# Designing an antibody against a DUF4279 domain

The target is a DUF4279 domain-containing protein from Gammaproteobacteria. Its site combines strands and loops bearing aromatic, polar and charged side chains.

Target sequence: MASPPLTTREYAYFKVFGEGSCEPVTSILNIKPSQCWSEGDLDSRRNKPRRSMFWALESGLDDREPIENHISKLLGALEAKSNELAKLKDKYKILIQCVGYFPASEHGLHLPASTLNTLAKLKLAIDYDFYFVSDYEHELD

Starting antibody Fv: VH: EVQLVESGGGLVQPGGSLRLSCAASGFTNSSGVYHWVRQAPGKGLEWVAATYTIRGSTTYADSVKGRFTISADTSKNTAYLQMNSLRAEDTAVYYCARSDEFPDYFSEYWGQGTLVTVSS VL: DIQMTQSPSSLSASVGDRVTITCRASQSIYKELAWYQQKPGKAPKLLIYSASSLLSGVPSRFSGSRSGTDFTLTISSLQPEDFATYYCQQYFYGFTFGQGTKVEIK

Backbone model:
């Protein structure tokens, strides 16, 4: 092959967001977050109050692992939390966030039937932010 | 209020070992990436190693693979760099650096560095 | 691995000058680039992340931009405290620094 291989990067995390404090999410789930802040906390990078709460759990896998592995790992942590997730939905928005950086102009995604069944059982939405090299060739920042 | 303080630098002979520590304070998140970045006298910055606190995974520059080990103890808010089989070209100021926010992995906070001199 | 080619290696400038420093990535790194300033005897300090996002507390005369794999740090009107060495770093895959650009008094 004449061209050097281009790097793919992909990952996923579970997030809870909305108004108020992030501390009840930890209490309800009994899971230590990877990252959280409450609405109004200082955003030190911007020196401004956070406009919303945020609570996130990373998959713990390397960013070179396929997104489906990240999702599976997160669902393993959440599978026994159906009642707690339902309770969170009363006050917050919840979803699994997927992110991908792909060197091609297209990319496929495979989700096994068991993963889809677990997502449906837990009533978890998935959101995708995919970035392709062709979308960045002419962008200015 | 946020601080990173490196310690453990010193003079060591080639082939020797040293363990660097980075004591972190003022961070509110358990998530993040600790980095070690070195700078040889009169030279530029060279990234050495990173550890992802929640993932537990580590990455290394090719120049130190097999010789250096990065680790972190989140209960002590401390990162470590175990340096074995030291060589003269490892002589540098070693900086600890950290990101405070997932998913950002750039070096947001820096310590003041600790000098490692590898000389006969 | 992803290499960062930074230029120039040094430049001389006067207070008030517009200064431009460039980094080129060996492959797409999207927006995953940071700029750092380092003064002699001091640790580096972050100026810009995500190619163009200015860290709070950094003067607005600093700006960053991207065109494909080419990244630029601009100081619109150089001040006495801006004489330093500047580094880019990609953090898309690995954490590679550019070679640095020393900005000196003319």
């Amino acid at each position: 092959m004449a061209s050097p291989p281009l790097t793919t990067r992909e990952y996923a995390y579970f997030k809870v967001f909305g108004e108020g404090s992030c501390e009840p999410v930890t209490s309800i789930l009994n899971i230590k977050p990877s990252q959280c802040w409450s609405e109004g906390d200082l955003d030190s990078r911007r020196n401004k109050p956070r406009r919303s709460m945020f609570w996130a759990l990373e998959s713990g896998l390397d960013d070179r692992e396929p997104i489906e592995n990240h999702i599976s790992k997160l669902l393993g942590a959440l599978e026994a939390k159906s009642n707690e997730l339902a309770k969170l939905k009363d006050k917050y928005k919840i979803l699994i966030q997927c992110v991908g950086y792909f060197p091609a102009s297209e990319h496929g995604l495979h989700l096994p039937a068991s993963t889809l069944n677990t997502l449906a059982k837990l009533k978890l939405a998935i959101d995708y932010d995919f970035y392709f090299v062709s979308d960045y060739e002419h962008e200015l920042d | 209020e946020v601080q990173l303080v490196e310690s453990g630098g010193g003079l060591v002979q080639p082939g020797g070992s040293l363990r660097l520590s980075c004591a972190a304070s003022g961070f509110t998140n358990s998530s993040g990436v600790y980095h070690w970045v070195r700078q040889a006298p009169g030279k530029g910055l060279e990234w050495v190693a990173a550890t992802y606190t929640i993932r537990g995974s580590t990455t290394y520059a090719d120049s130190v693979k097999g010789r250096f080990t990065i680790s972190a103890d989140t209960s002590k808010n401390t990162a470590y760099l175990q340096m074995n089989s030291l060589r003269a070209e490892d002589t540098a100021v070693y900086y600890c650096a950290r990101s405070d926010e997932f998913p950002d992995y750039f070096s947001e906070y820096w310590g003041q560095g600790t000098l490692v001199t590898v000389s006969s | 691995d992803i290499q960062m080619t930074q230029s120039p290696s040094s430049l001389s400038a006067s207070v008030g000058d517009r200064v431009t420093i460039t980094c080129r990535a060996s492959q797409s790194i999207y927006k995953e680039l940071a700029w750092y300033q380092q003064k002699p005897g001091k640790a580096p300090k972050l100026l810009i992340y995500s190619a163009s996002s200015l860290l709070s507390g950094v003067p607005s005369r600093f700006s960053g931009s991207r065109s494909g794999t080419d990244f630029t740090l601009t100081i619109s009107s150089l001040q006495p405290e801006d004489f330093a060495t500047y580094y880019c770093q990609q953090y898309f895959y690995g954490f590679t620094f550019g070679q640095g650009t020393k900005v000196e008094i003319k």

Binder residues are marked HC (heavy chain) or LC (light chain), and unmarked residues belong to the target. Numbering is sequential along each chain. All structures and outcomes here are computed, not measured.

## LC serine 28 to tryptophan

What is the verdict on this substitution?

Prediction: Beneficial. In CDR-L1, LC Ser28 only grazes Val133, whereas tryptophan lies against Tyr101, Phe102, Pro103, Tyr131, Phe132 and Val133. Its broad ring probably helps by covering this hydrophobic patch. The substitution is kept.

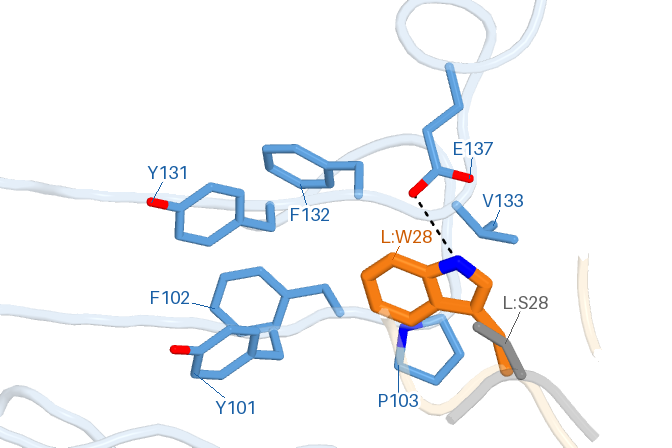
LC serine 28 to tryptophan near Tyr101, Phe102 and Tyr131, with the old side chain gray, the new orange and target residues blue. Dashes in these pictures mark polar contacts in a single prediction; the discussion ignores those that don't recur across predictions.

## HC serine 57 to arginine, threonine 58 to aspartate, tyrosine 105 to glutamate; LC tyrosine 30 to tryptophan

Is this variant an improvement or a regression over the best design so far?

Prediction: A large regression. The complex cannot be modelled reliably, so the new contacts are unknown. Beforehand, HC Ser57 and HC Thr58 skim Asp62, HC Tyr105 hydrogen-bonds to Glu58, and LC Tyr30 rests on Tyr101 and Tyr131. Adding acids near Glu58 and Asp62 may cause repulsion. The variant is dropped.

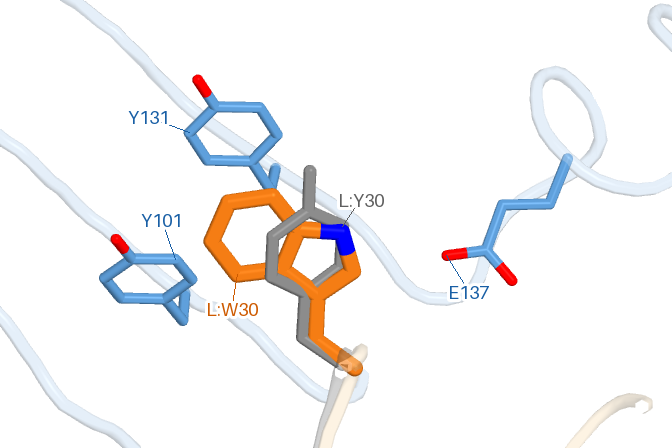
LC tyrosine 30 to tryptophan, overlaid on the earlier pose near Tyr101 and Tyr131.

## HC isoleucine 54 to glycine; LC glutamate 32 to phenylalanine, tyrosine 93 to methionine

How do these substitutions affect recognition of the target?

Prediction: Recognition improves. HC Gly54 replaces packing against Lys32 and Ser34 with a backbone hydrogen bond to Ser34. LC Phe32 trades a salt bridge to Arg9 for contact with Tyr101, while HC Asp104 takes up pairing with Arg9. LC Met93 loses tyrosine's hydrogen bonds to Asp62 and Arg64 but reaches Arg9. Credit cannot be divided, and all three are kept.

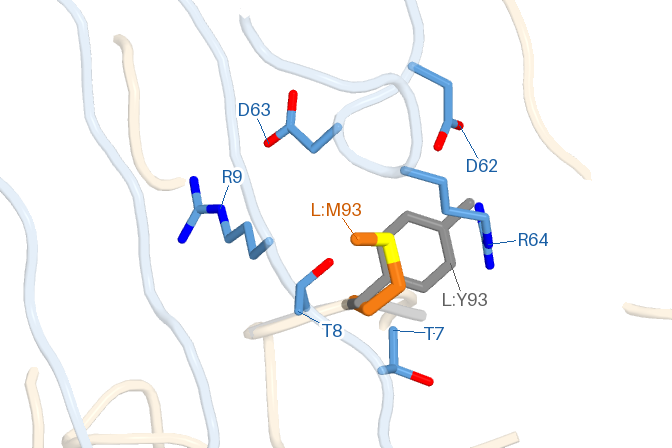
LC tyrosine 93 to methionine near Thr7, Arg9 and Arg64.

## HC phenylalanine 106 to leucine, glutamate 108 to proline; LC methionine 93 to leucine

In which direction do these substitutions push binding?

Prediction: Nowhere; it stays about level. HC Leu106 still leans on Arg45, and LC Leu93 keeps most of methionine's contacts. HC Pro108 gives up the salt bridge to Arg45, but HC Asp100 and HC Asp104 step in, which may compensate. None is adopted.

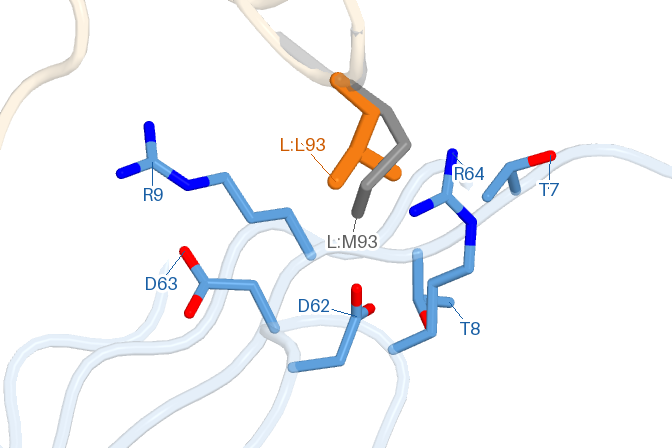
LC methionine 93 to leucine near Thr7, Arg9 and Arg64.

## HC asparagine 29 to threonine, glutamate 108 to tyrosine; LC tryptophan 28 to valine, tyrosine 49 to glutamine

Will this variant engage the target more strongly?

Prediction: No, far less strongly. No dependable binding arrangement emerges. HC Asn29 contributes little contact beforehand, but HC Glu108 and framework LC Tyr49 both hold Arg45, and valine is probably too small for the patch LC Trp28 covers. Both regions may suffer, and the variant is discarded.

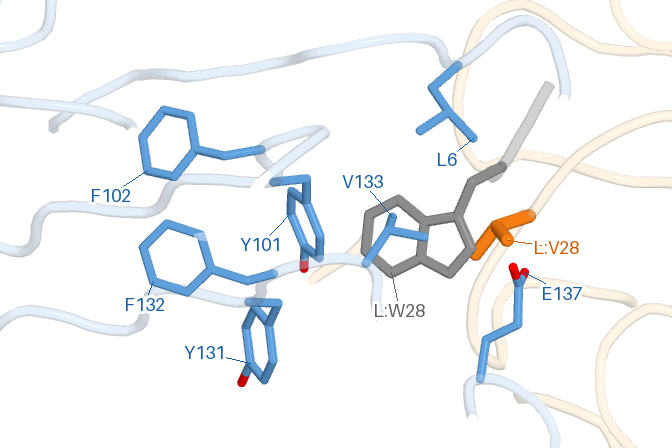
LC tryptophan 28 to valine near Tyr101, Phe102 and Val133.

## HC phenylalanine 102 to tyrosine, tyrosine 105 to isoleucine; LC serine 56 to asparagine

Does this variant improve binding?

Prediction: No, it is a regression. In CDR-H3, HC Tyr102 gains a hydrogen bond to Asp63 but loses packing against Tyr13, Gln35 and Phe54. HC Ile105 cannot make tyrosine's hydrogen bond to Glu58, and LC Asn56 loses the backbone bond to Arg45. These losses seem to outweigh the gain, and none of the substitutions is kept.

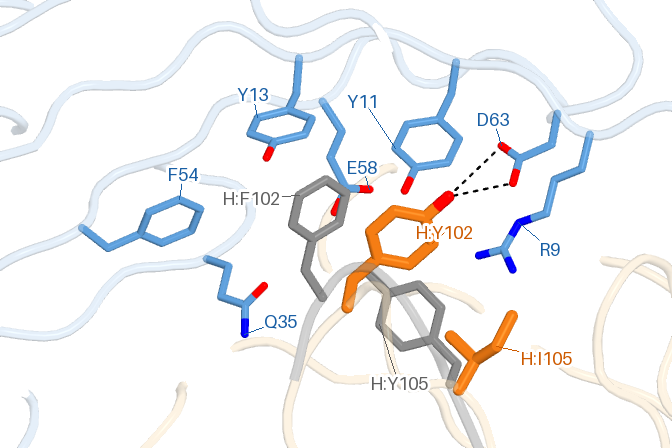
HC phenylalanine 102 to tyrosine and tyrosine 105 to isoleucine near Tyr11, Tyr13 and Glu58.

## HC phenylalanine 102 to valine; LC leucine 55 to valine, phenylalanine 92 to aspartate

What is the verdict on this combination?

Prediction: Highly detrimental. The binder's placement becomes uncertain. The variant shortens LC Leu55 beside Arg45 and removes two rings: HC Phe102 against Tyr11, Tyr13 and Phe54, and LC Phe92 against Thr8, Arg9 and Tyr101. Smaller side chains probably leave these surfaces uncovered. It is set aside.

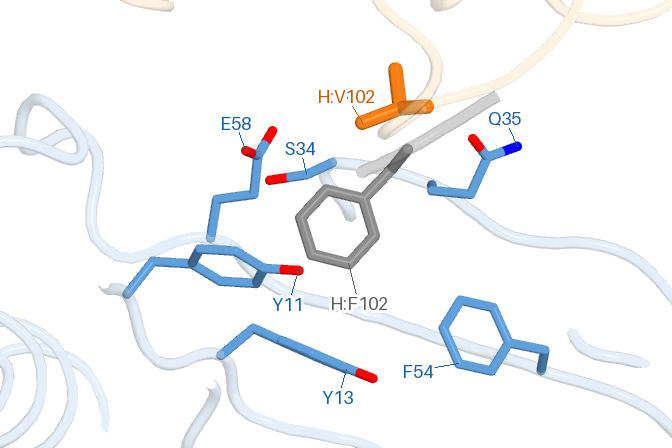
HC phenylalanine 102 to valine, overlaid on the earlier pose near Tyr11, Tyr13 and Phe54.

## HC serine 30 to threonine

For binding, is this substitution an improvement or a regression?

Prediction: Neither; it performs on par. In CDR-H1, HC Ser30 has no lasting contact, and threonine merely brushes Lys32. The extra methyl group apparently has little to rest against, so serine stays.

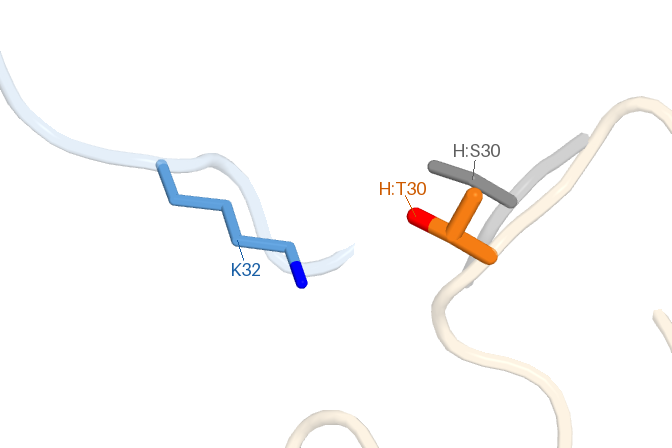
HC serine 30 to threonine near Lys32.

## HC glycine 54 to threonine; LC tryptophan 28 to tyrosine, phenylalanine 92 to valine

What happens to recognition with these substitutions?

Prediction: Recognition suffers greatly. The binder shifts, and HC Thr54 hydrogen-bonds to Glu58 instead of Ser34. LC Tyr28 leaves the hydrophobic patch for His138, while LC Val92 exchanges phenylalanine's packing for contact with Val133 and a backbone bond to Arg9. Smaller LC side chains may fail to hold the earlier position. The variant is dropped.

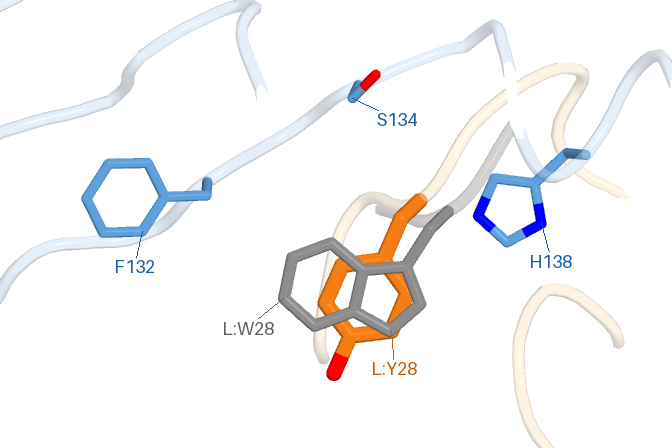
LC tryptophan 28 to tyrosine near Phe132 and His138, with the old binder overlaid on the new pose.

## HC aspartate 100 to lysine, aspartate 104 to serine; LC phenylalanine 92 to isoleucine

Which way does this variant move binding?

Prediction: Sharply downward. The modelled complex is too uncertain to show contacts. HC Asp100 only grazes Gln35 beforehand, but HC Asp104 pairs with Arg9. Losing both acids and adding lysine probably suits this arginine-rich surface poorly, and the LC Phe92 ring goes too. Nothing is carried forward.

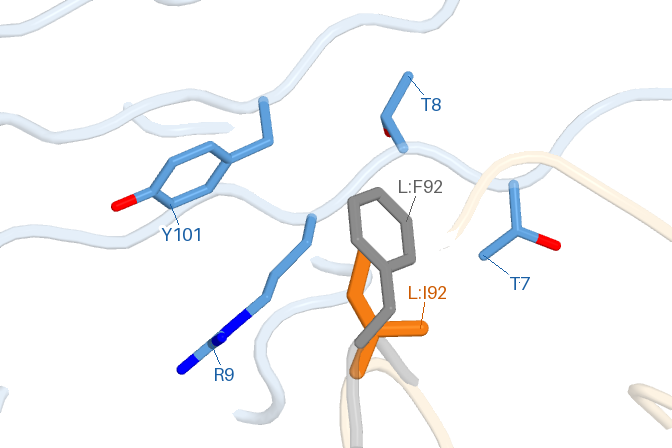
LC phenylalanine 92 to isoleucine, overlaid on the earlier pose near Arg9 and Tyr101.

## HC asparagine 29 to tyrosine, glycine 32 to proline, proline 103 to arginine; LC methionine 93 to proline

Will these substitutions let the binder engage more strongly?

Prediction: Yes, more strongly. HC Tyr29 turns a glancing contact with Gln35 into packing and a hydrogen bond. HC Arg103 retains proline's contacts with Arg9 and Tyr11 and adds salt bridges to Glu58 and Asp63, despite the like charge of Arg9 nearby. LC Pro93 still meets Thr7 and Arg64 but releases Arg9 and Asp63. HC Pro32, like glycine, makes no steady contact. The prolines may stiffen their loops, though no substitution is isolated. All four are kept.

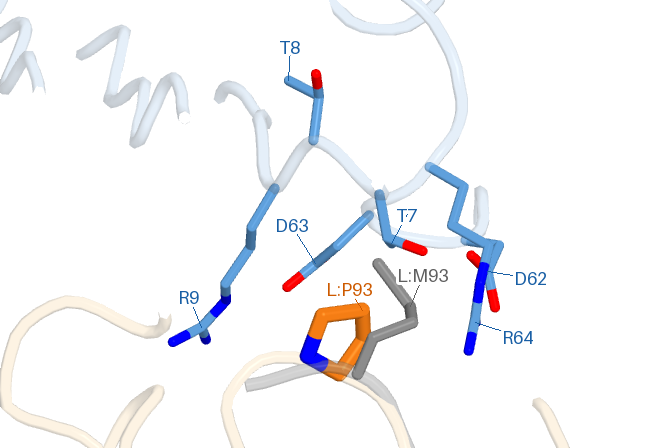
LC methionine 93 to proline near Thr7 and Arg64.

## HC serine 30 to aspartate; LC phenylalanine 32 to tyrosine, tyrosine 91 to arginine

Does this variant represent an improvement?

Prediction: No, a regression. HC Ser30 now hydrogen-bonds to Gln35, and aspartate loses that bond. LC Tyr32 adds a hydrogen bond to Tyr101, while LC Arg91, like tyrosine, only skims Arg9. Elsewhere, HC Glu101 and HC Phe106 let go of Arg45. The lost contacts may explain the decline, and the variant is discarded.

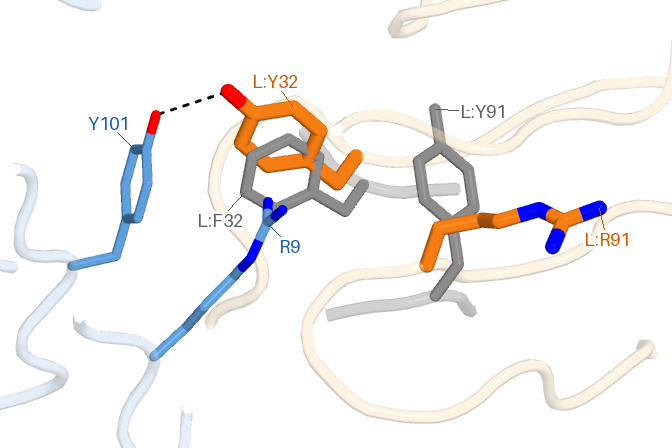
LC phenylalanine 32 to tyrosine and tyrosine 91 to arginine near Arg9 and Tyr101.

## HC serine 30 to aspartate, arginine 103 to proline; LC tryptophan 28 to serine

What is the verdict here?

Prediction: Detrimental. HC Asp30 again loses the bond to Gln35, HC Pro103 forfeits arginine's salt bridges to Glu58 and Asp63, and LC Ser28 uncovers the hydrophobic patch. This fits the earlier gain from tryptophan, though all three could contribute. None is kept.

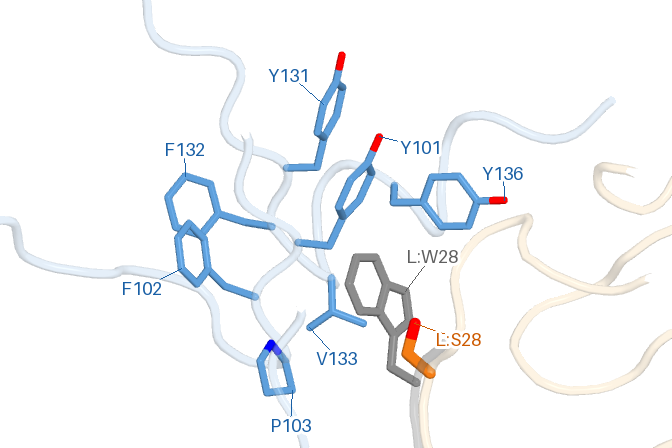
LC tryptophan 28 to serine near Tyr101, Phe102 and Val133.

## HC serine 31 to asparagine, arginine 55 to tyrosine; LC phenylalanine 92 to leucine

Is this variant an improvement or a regression in binding?

Prediction: A large regression. The binder moves, and HC Asn31 loses serine's hydrogen bond to the Ser34 backbone. In CDR-H2, HC Tyr55 lies against Glu58 and Gly60 but lacks the charge to pair with Asp63. LC Leu92 keeps Arg9 while losing Thr8 and Tyr101. Several attachments seem to loosen together, and the variant is dropped.

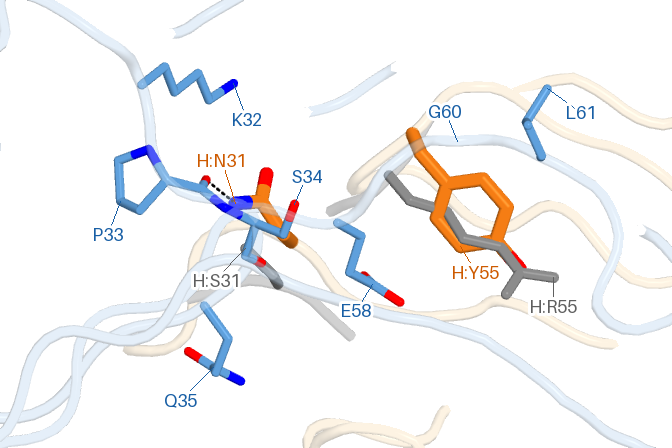
HC arginine 55 to tyrosine and serine 31 to asparagine near Ser34, Gln35 and Glu58.

## What the predictions favor

The best design is the variant that introduces HC Tyr29, HC Pro32, HC Arg103 and LC Pro93, retaining HC Gly54, LC Trp28 and LC Phe32. It is predicted to bind far better than the start, with a confidently modelled interface.

Final sequence: VH: EVQLVESGGGLVQPGGSLRLSCAASGFTYSSPVYHWVRQAPGKGLEWVAATYTGRGSTTYADSVKGRFTISADTSKNTAYLQMNSLRAEDTAVYYCARSDEFRDYFSEYWGQGTLVTVSS VL: DIQMTQSPSSLSASVGDRVTITCRASQWIYKFLAWYQQKPGKAPKLLIYSASSLLSGVPSRFSGSRSGTDFTLTISSLQPEDFATYYCQQYFPGFTFGQGTKVEIK

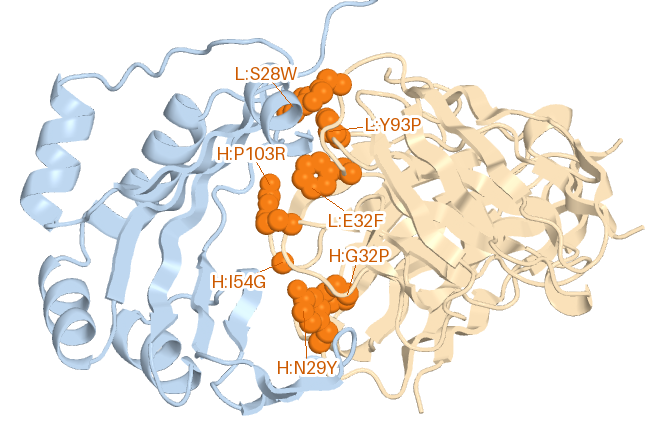
The final complex, with the target pale blue, the binder pale orange and side chains that differ from the start as orange spheres.

The predictions favor aromatic rings on the target's aromatic surfaces. LC Trp28, the only substitution that helps when tried alone, covers the patch around Tyr101 and Phe132. LC Tyr30, LC Phe32 and LC Phe92 also meet Tyr101, while HC Phe102 lies against Tyr13 and Phe54.

They also favor complementary charge: HC Arg55 and HC Arg103 toward Glu58 and Asp63, and HC Glu101 and HC Glu108 toward Arg45, although other acids may substitute there. HC Tyr29, HC Ser30 and HC Ser31 supply hydrogen bonds at Ser34 and Gln35. LC position 93 appears more tolerant.

Avoid shrinking LC Trp28, replacing HC Phe102 or LC Phe92, or putting aspartate at HC position 30. Every variant doing so is predicted to bind worse, though each also carries other substitutions.